How does a small helical protein grip a surface that offers more charge and hydrogen bonding than grease? Polar groups must give up water to meet one another, so a pairing pays only when its geometry is good. The target here is a phosphohistidine phosphatase from Bacteroidota, possibly one domain of it, and the binder is a 77-residue minibinder with two helices and a tail. Every structure and binding effect described here is predicted by computation, not measured.

Target sequence: MKQLVLVRHAKAVQYDYENDFSRELTPRGLEDAVKVSIHLREQGIVPRLIISSPAVRALQTAEIFAGTFSYPLKKIRKEHDLYHGYTTGDFLKLLRTTPDEEDVVYVFGHNPNFENYAWNICRSFSGELPTCSAVVIDLPIERWAQLEARTGTLVMQVNPKSLPR

Starting binder: QKFDKDKNGELSEVQMMFIRFTKMAQKMLRYSDAILMSEKASEEEKKLAREMYAILKNMYSQLEADVEEEEEEAEQQ

Modelled complex:
């Protein structure tokens, strides 16, 4: 059994930025990332591996989660093609190379791709993925190399607006 | 790229149409993905799916910030 957590980056600034890559989280985005990560910790969903887009807004979200889980920031794995957007097939290929001891993997990135990854991996997912939403997917596999599309089961989706302040 | 708002802080009707089209394109990407992963799709069909994927992804990328802002405005506090 493996577990995948897909997280869309938290709310980022829409103005006063130099370029898209460097857009930073808003104060609301910072608060949401703390809330969502604490909730996931309370549910016992603790990462063994964190992978993130290197775009500032995604990496900042991942770093807040890492802090909540006491996960070393220097161990966050950066994947540039999470920013440019893997197809789902190429995203599955990335996941299939994951060491099998990493049984809980968090991945931070962007729409439209992350919402579509959730849909293509998890048959029971049909909703939307707002900023800072986390989708927890159980995968019926013993090894990451066995991962196939449409085999995941949705355990929960954590949206910041559904959580108390 | 980011749309400019008018003097009242509002997007034009046409700009809103582009944002809505871009949000629809987000949903359509999943079908291009599915075709690309299908064992039943021909190489010709996969070529078309890759072309569609590139177009839809590029459109979303150009308007991502505007889509995010509209999502936040549509949600009630």
């Amino acid at each position: 059994m493996k577990q995948l957590v897909l997280v869309r980056h938290a709310k980022a600034v829409q103005y006063d930025y130099e370029n898209d890559f460097s857009r930073e989280l808003t104060p609301r985005g910072l608060e949401d990332a703390v809330k969502v990560s604490i909730h996931l910790r309370e549910q016992g969903i603790v990462p063994r591996l964190i992978i993130s887009s290197p775009a500032v807004r995604a990496l900042q979200t991942a770093e807040i989660f890492a802090g909540t889980f006491s996960y070393p920031l220097k161990k966050i794995r950066k994947e540039h093609d999470l920013y440019h957007g893997y197809t789902t097939g190429d995203f599955l290929k990335l996941l299939r190379t994951t060491p099998d001891e990493e049984d809980v993997v968090y991945v931070f990135g962007h729409n439209p791709n992350f919402e579509n990854y959730a849909w293509n991996i998890c048959r029971s997912f049909s909703g939307e993925l707002p900023t800072c939403s986390a989708v927890v997917i159980d995968l019926p596999i013993e090894r990451w190399a066995q991962l196939e599309a449409r085999t995941g089961t949705l355990v929960m989706q954590v949206n910041p607006k559904s959580l108390p302040r | 790229q980011k749309f400019d708002k008018d003097k009242n802080g509002e997007l034009s009707e046409v700009q809103m149409m582009f944002i809505r089209f871009t949000k629809m394109a987000q949903k359509m990407l999943r079908y291009s993905d599915a075709i690309l992963m299908s064992e039943k799709a021909s190489e010709e069909e996969k070529k078309l799916a890759r072309e569609m994927y590139a177009i839809l992804k590029n459109m979303y990328s150009q308007l991502e910030a505007d889509v995010e802002e509209e999502e936040e405005e549509a949600e009630q506090q």

Each candidate is made from the best design so far, the incumbent, and compared with it. Mutations are always in the binder.

## Candidate 1

What does lysine in place of Ala54, in the second helix, do? It is predicted to be neutral, and the incumbent stays. Neither side chain keeps steady contact with the target, so the new charge apparently has nothing to act on.

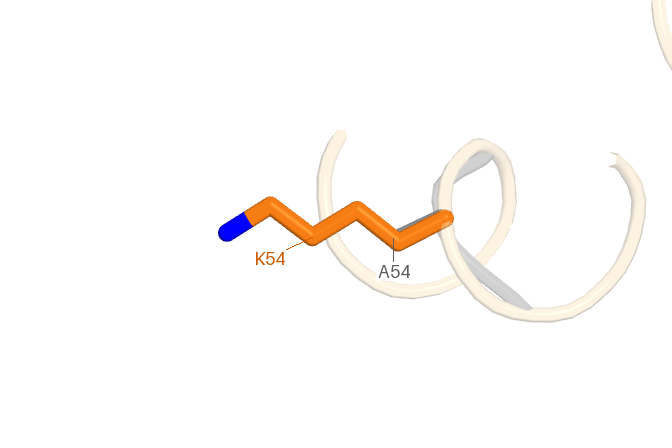
Lysine in place of Ala54, with the old side chain gray and the new one orange; target residues, blue in the close-ups, are too distant to appear here. Here and below, any dashes link polar atoms that lie close in one sampled model; the text goes by what most predictions agree on, which may be fewer bonds.

## Candidate 2

How does the binder fare with threonine in place of Lys57 and histidine in place of Ser61, in the second helix, plus valine in place of Glu68 in the tail? It comes out ahead in the prediction and becomes the incumbent.

Lys57 hydrogen-bonds to the backbone of target His84; the shorter threonine nestles against target His84 and Gly85 and bonds to Asn113. Ser61 has no steady partner, whereas histidine reaches the target's Tyr83 and His110, hydrogen-bonding to its Arg57 and the Tyr83 backbone. Valine gives up a salt bridge to target Arg23. The pose shifts, and binder Arg50 pairs with target Asp90. A closer fit along the second helix may explain the gain, though no mutation is isolated.

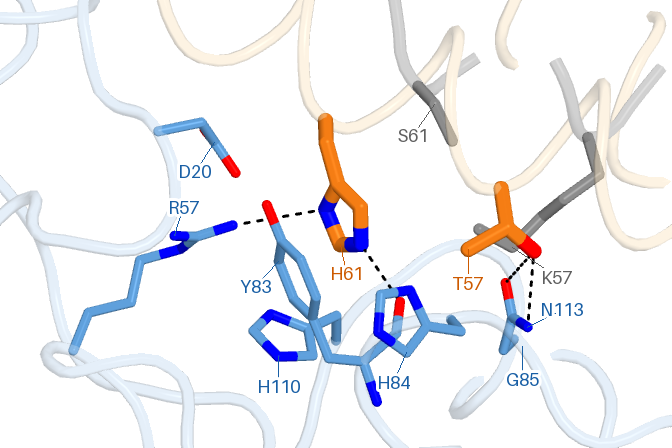
Threonine in place of Lys57 and histidine in place of Ser61, with target Arg57, Tyr83, His84, Gly85, His110 and Asn113.

## Candidate 3

What follows from arginine in place of Asp33 in the first helix, asparagine in place of Thr57, and isoleucine in place of Val67 in the tail? Computed binding goes down sharply, and the binder cannot be placed reliably.

In the incumbent, Asp33 hydrogen-bonds to target Thr88, Asn116 and Asn120, Thr57 bonds to Asn113, and Val67 only grazes Gln14. A long, positive arginine is unlikely to reproduce the bonds of a compact carboxylate, which makes it a suspect, although the asparagine could also contribute.

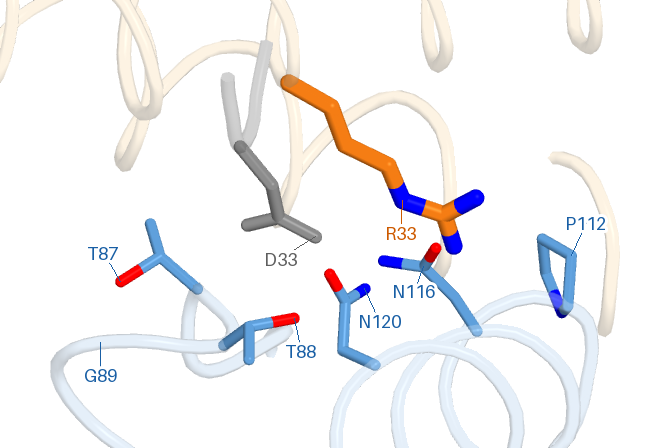
Arginine in place of Asp33, laid onto the incumbent's pose, with target Thr88, Asn116 and Asn120.

## Candidate 4

What is the effect of glutamate in place of Asp66, at the end of the second helix? The prediction puts it behind the incumbent. Aspartate merely brushes target Tyr17, while glutamate keeps the charge and makes a backbone hydrogen bond with target Gln14. Binder Tyr53 also gains a bond to the backbone of target Thr88. These contacts do not explain the loss.

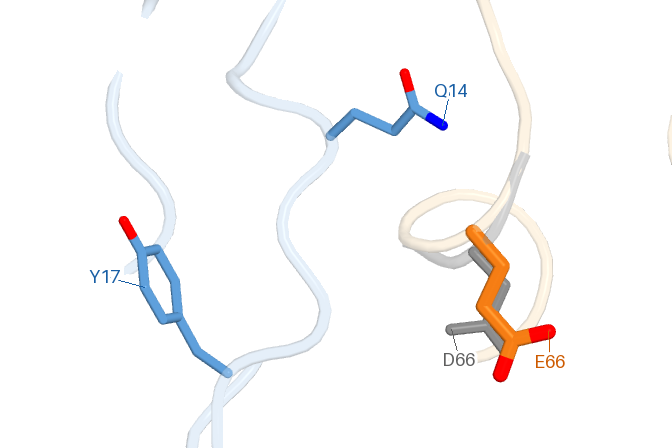
Glutamate in place of Asp66, with target Gln14 and Tyr17.

## Candidate 5

How is tryptophan in place of Tyr53, in the second helix, received? It is predicted to be strongly deleterious.

Tyrosine lies against target Tyr86 and Thr87 and hydrogen-bonds to Thr88 and Asn116. Tryptophan bonds instead to target Asn113 and the backbone of Gly85 and Tyr86. Meanwhile binder Leu29 loses touch with target Asn116, and binder Thr57 with Gly85. The larger ring seems to make its contacts at its neighbors' expense.

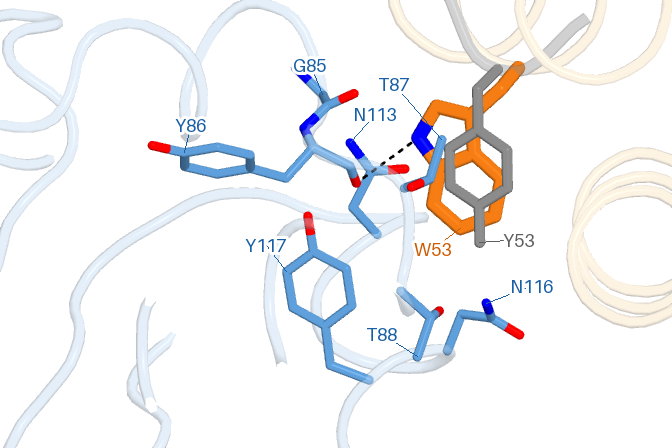
Tryptophan in place of Tyr53, with target Gly85, Tyr86, Thr87, Thr88, Asn113 and Asn116.

## Candidate 6

What happens with proline in place of Tyr60, further along that helix? The candidate scores far below the incumbent in the prediction.

Tyrosine covers target Asn111 and Pro112 and hydrogen-bonds to Arg8. Proline holds none of these, and the pose moves. Lacking an amide hydrogen, proline also tends to disrupt helices, so the cost probably combines a missing ring with a strained backbone.

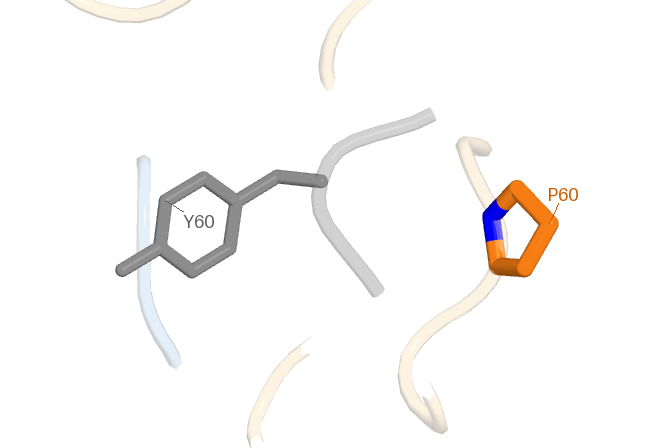
Proline in place of Tyr60, with the old binder laid onto the new pose and no target residue near enough to draw.

## Candidate 7

Where do threonine in place of Arg30, serine in place of Asp33 and glutamate in place of Asp66 leave the design? Far behind in the prediction, with no trustworthy binding arrangement.

The incumbent's Arg30 leans on target Trp119, and its Asp33 ties the first helix to target Thr88, Asn116 and Asn120. Shorter, uncharged replacements may fall short of these partners. The glutamate is already unfavorable alone, so the blame cannot be divided.

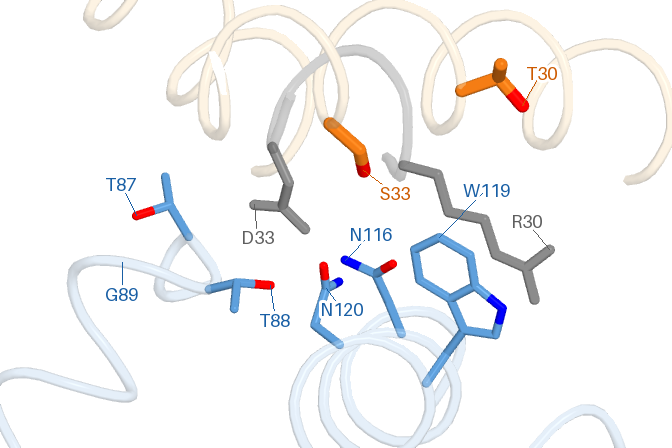
Serine in place of Asp33 and threonine in place of Arg30, laid onto the incumbent's pose, with target Thr88, Asn116, Trp119 and Asn120.

## Candidate 8

What comes of isoleucine in place of Leu29 in the first helix, valine in place of Glu64 in the second, and tyrosine in place of Glu69 in the tail? Computed binding goes down.

Glu64 forms salt bridges with target Arg8 and Arg23, which uncharged valine cannot replace. Isoleucine retains leucine's contact with target Pro112 but not Asn116, and tyrosine finds no partner where Glu69 skims target Lys11. The pose also shifts. Leaving the arginines without their acid is a plausible cause.

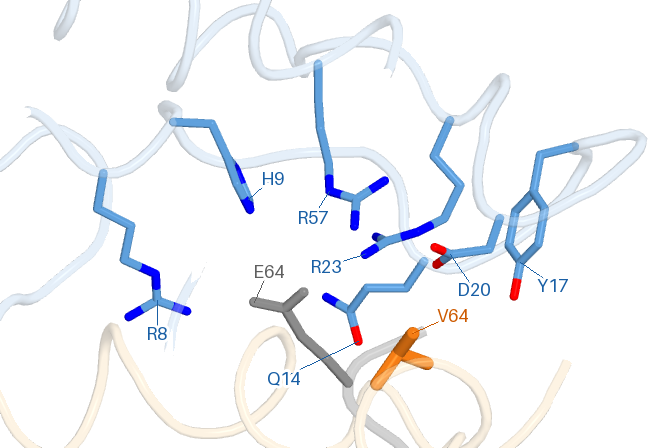
Valine in place of Glu64, with target Arg8, Tyr17, Asp20 and Arg23.

## Candidate 9

What does lysine in place of Ala54 do on the present incumbent? This time it is predicted to be beneficial, and it is carried forward.

Both side chains only graze target His84. Elsewhere, binder Tyr53 gains a bond to the backbone of target Thr88, His61 meets target Asp20, and Glu71 meets target Lys161. The effect may be indirect, and the contrast with the first candidate suggests that it depends on the surrounding sequence and pose.

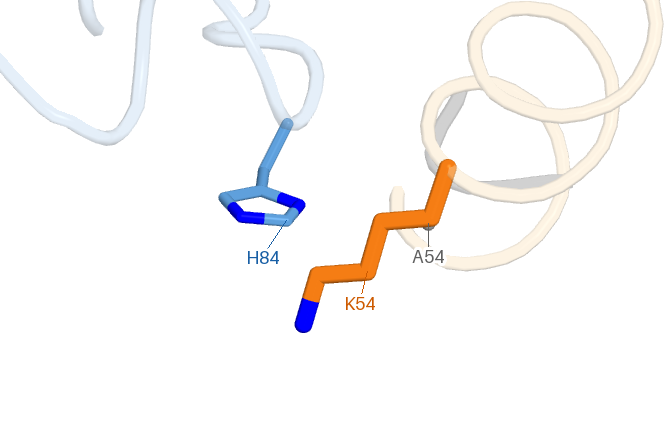
Lysine in place of Ala54, with target His84.

## Candidate 10

How do leucine in place of Tyr60 and, in the tail, serine in place of Glu69 and glutamine in place of Glu71 perform? Together they come out far behind in the prediction.

Leucine still touches target Pro112 but loses tyrosine's hold on Asn111 and Arg8. Glutamine forfeits the salt bridges from Glu71 to target Arg28 and Lys161, while position 69 stays peripheral. The pose changes, and either the lost ring or the lost charge could be responsible.

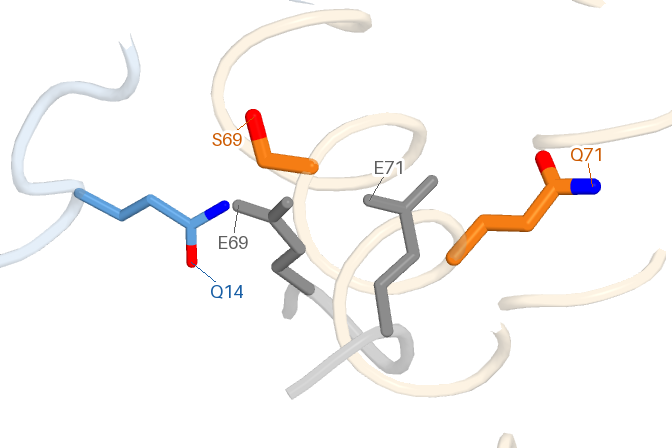
Serine in place of Glu69 and glutamine in place of Glu71, with the old binder laid onto the new pose, beside target Gln14.

## Candidate 11

What about leucine in place of Gln26, glutamine in place of Leu29 and valine in place of Leu36, all in the first helix? Computed binding goes up, and this candidate becomes the incumbent.

Position 26 trades a hydrogen bond to target Glu115 for nonpolar contact with Pro112. Position 29 goes the other way: where leucine rests against target Pro112, Asn113 and Asn116, glutamine hydrogen-bonds to the asparagines. Valine preserves the contact with target Thr87. Matching hydrocarbon to proline and amide to amide may be what helps, even though binder Tyr53 loses its bonds to target Thr88.

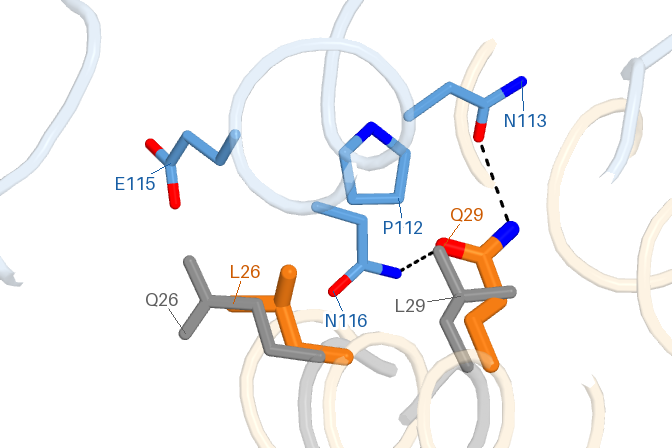
Glutamine in place of Leu29 and leucine in place of Gln26, with target Pro112, Asn113, Glu115 and Asn116.

## Candidate 12

What results from asparagine in place of Ala25 in the first helix, with lysine in place of Arg50 and phenylalanine in place of Tyr60 in the second? The set is predicted to be strongly deleterious.

Position 25 remains at the fringe of target Pro112, lysine keeps the salt bridge to target Asp90, and phenylalanine still covers target Asn111 and Pro112. Lysine does lie less closely against that aspartate, and binder Gln29 loses its bond to target Asn116, but such modest differences hardly account for so large a drop.

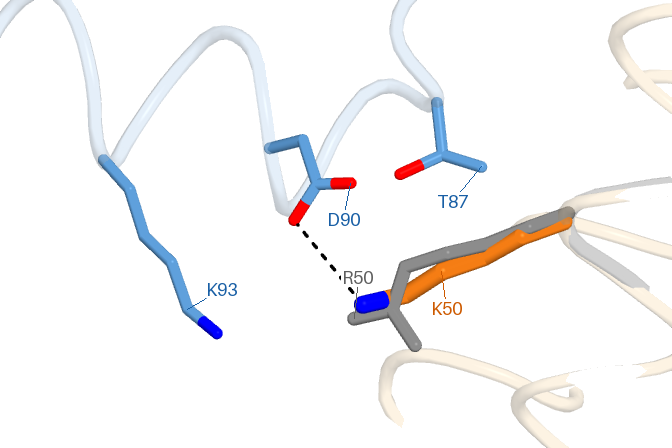
Lysine in place of Arg50, with target Thr87, Asp90 and Lys93.

## Candidate 13

How does the design respond to tyrosine in place of Leu26, glutamate in place of Tyr53 and glutamine in place of Val68? Its computed binding falls steeply.

Tyr26 keeps the contact with target Pro112 and adds a bond to Glu115, and Gln68 settles against target Gln14. Glu53 still meets target Tyr86 and Thr87 and bonds to Asn113, but puts a charge where a ring belongs in the incumbent. Stripping water from that carboxylate may be costly. Binder Gln29 and Arg30 also lose their bonds to target Asn116.

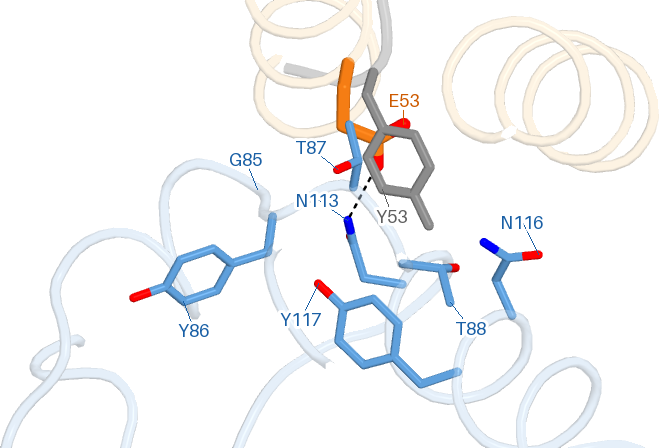
Glutamate in place of Tyr53, with target Tyr86, Thr87 and Asn113.

## Candidate 14

What do aspartate in place of Arg50, lysine in place of Thr57 and proline in place of Asp66 bring? The candidate scores far below the incumbent, and the prediction settles on no dependable pose.

Each mutation is a possible culprit. Aspartate would face target Asp90 with a like charge. Lysine, accommodated in the starting pose, may crowd the spot by target His84, Gly85 and Asn113 that threonine now fills. Proline replaces a residue that scarcely meets the target, but could distort the helix end.

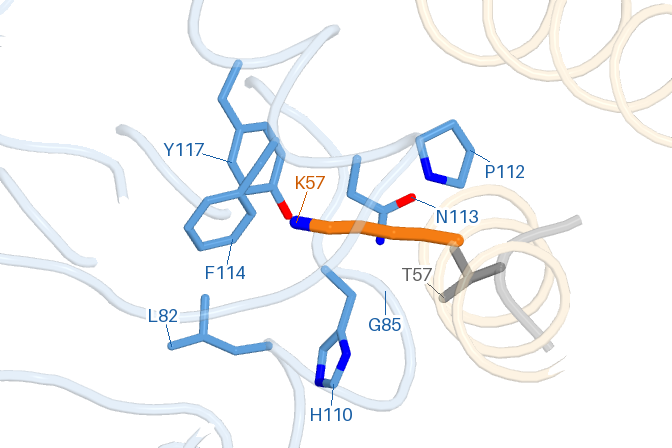
Lysine in place of Thr57, laid onto the incumbent's pose, with target Gly85, His110, Pro112 and Asn113.

## Candidate 15

What is the outcome of glutamate in place of Arg50, with alanine in place of Val68 and arginine in place of Glu70 in the tail? Predicted binding drops far below the incumbent's.

Glutamate stays against target Thr87, but the salt bridge to Asp90 gives way to two acids side by side. The tail positions make glancing contact at most, before and after. Repulsion is therefore the likeliest explanation, though it is not tested alone.

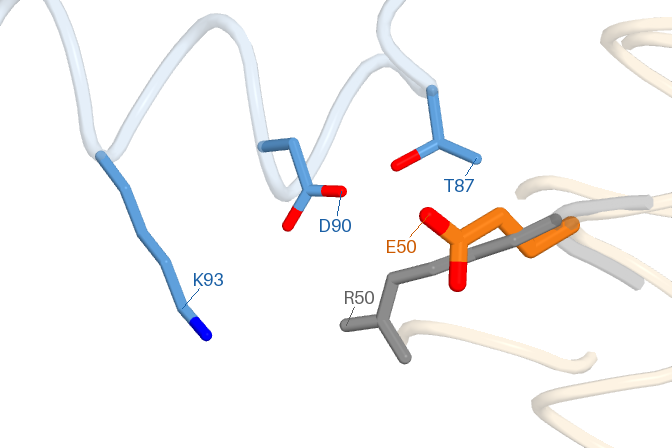
Glutamate in place of Arg50, with target Thr87, Asp90 and Lys93.

## What the predictions favor

The best design is candidate 11, which carries Leu26, Gln29, Val36, Lys54, Thr57, His61 and Val68. It comes out far ahead of the start in the prediction, with a confidently modelled interface.

Final binder: QKFDKDKNGELSEVQMMFIRFTKMALKMQRYSDAIVMSEKASEEEKKLAREMYKILTNMYHQLEADVVEEEEEAEQQ

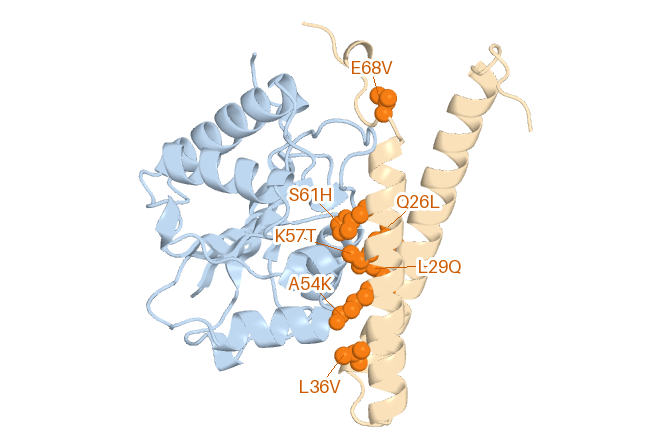
The final complex, with the target pale blue, the binder pale orange and side chains that differ from the start as orange spheres.

On the first helix, the predictions favor a nonpolar residue at 26 against target Pro112, an amide at 29 for Asn113 and Asn116, arginine at 30 beside Trp119, and aspartate at 33 for Thr88 and Asn120.

On the second, they favor arginine at 50 opposite target Asp90, tyrosine at 53 over Tyr86 and Thr87, compact threonine at 57 by Gly85 and Asn113, and tyrosine at 60 over Asn111 and Pro112. Histidine suits 61, next to target Tyr83 and His110, and an acid suits 64, facing Arg8 and Arg23. Lysine at 54 helps only in context. Many of these preferences are inferred from mutations made together.

The predictions argue against an acid facing target Asp90, tryptophan or glutamate at 53, proline at 60, glutamate at 66, and removing the acids at 33 and 64. They appear to reward side chains that match the local shape and charge without displacing their neighbors, and a new hydrogen bond alone promises no gain.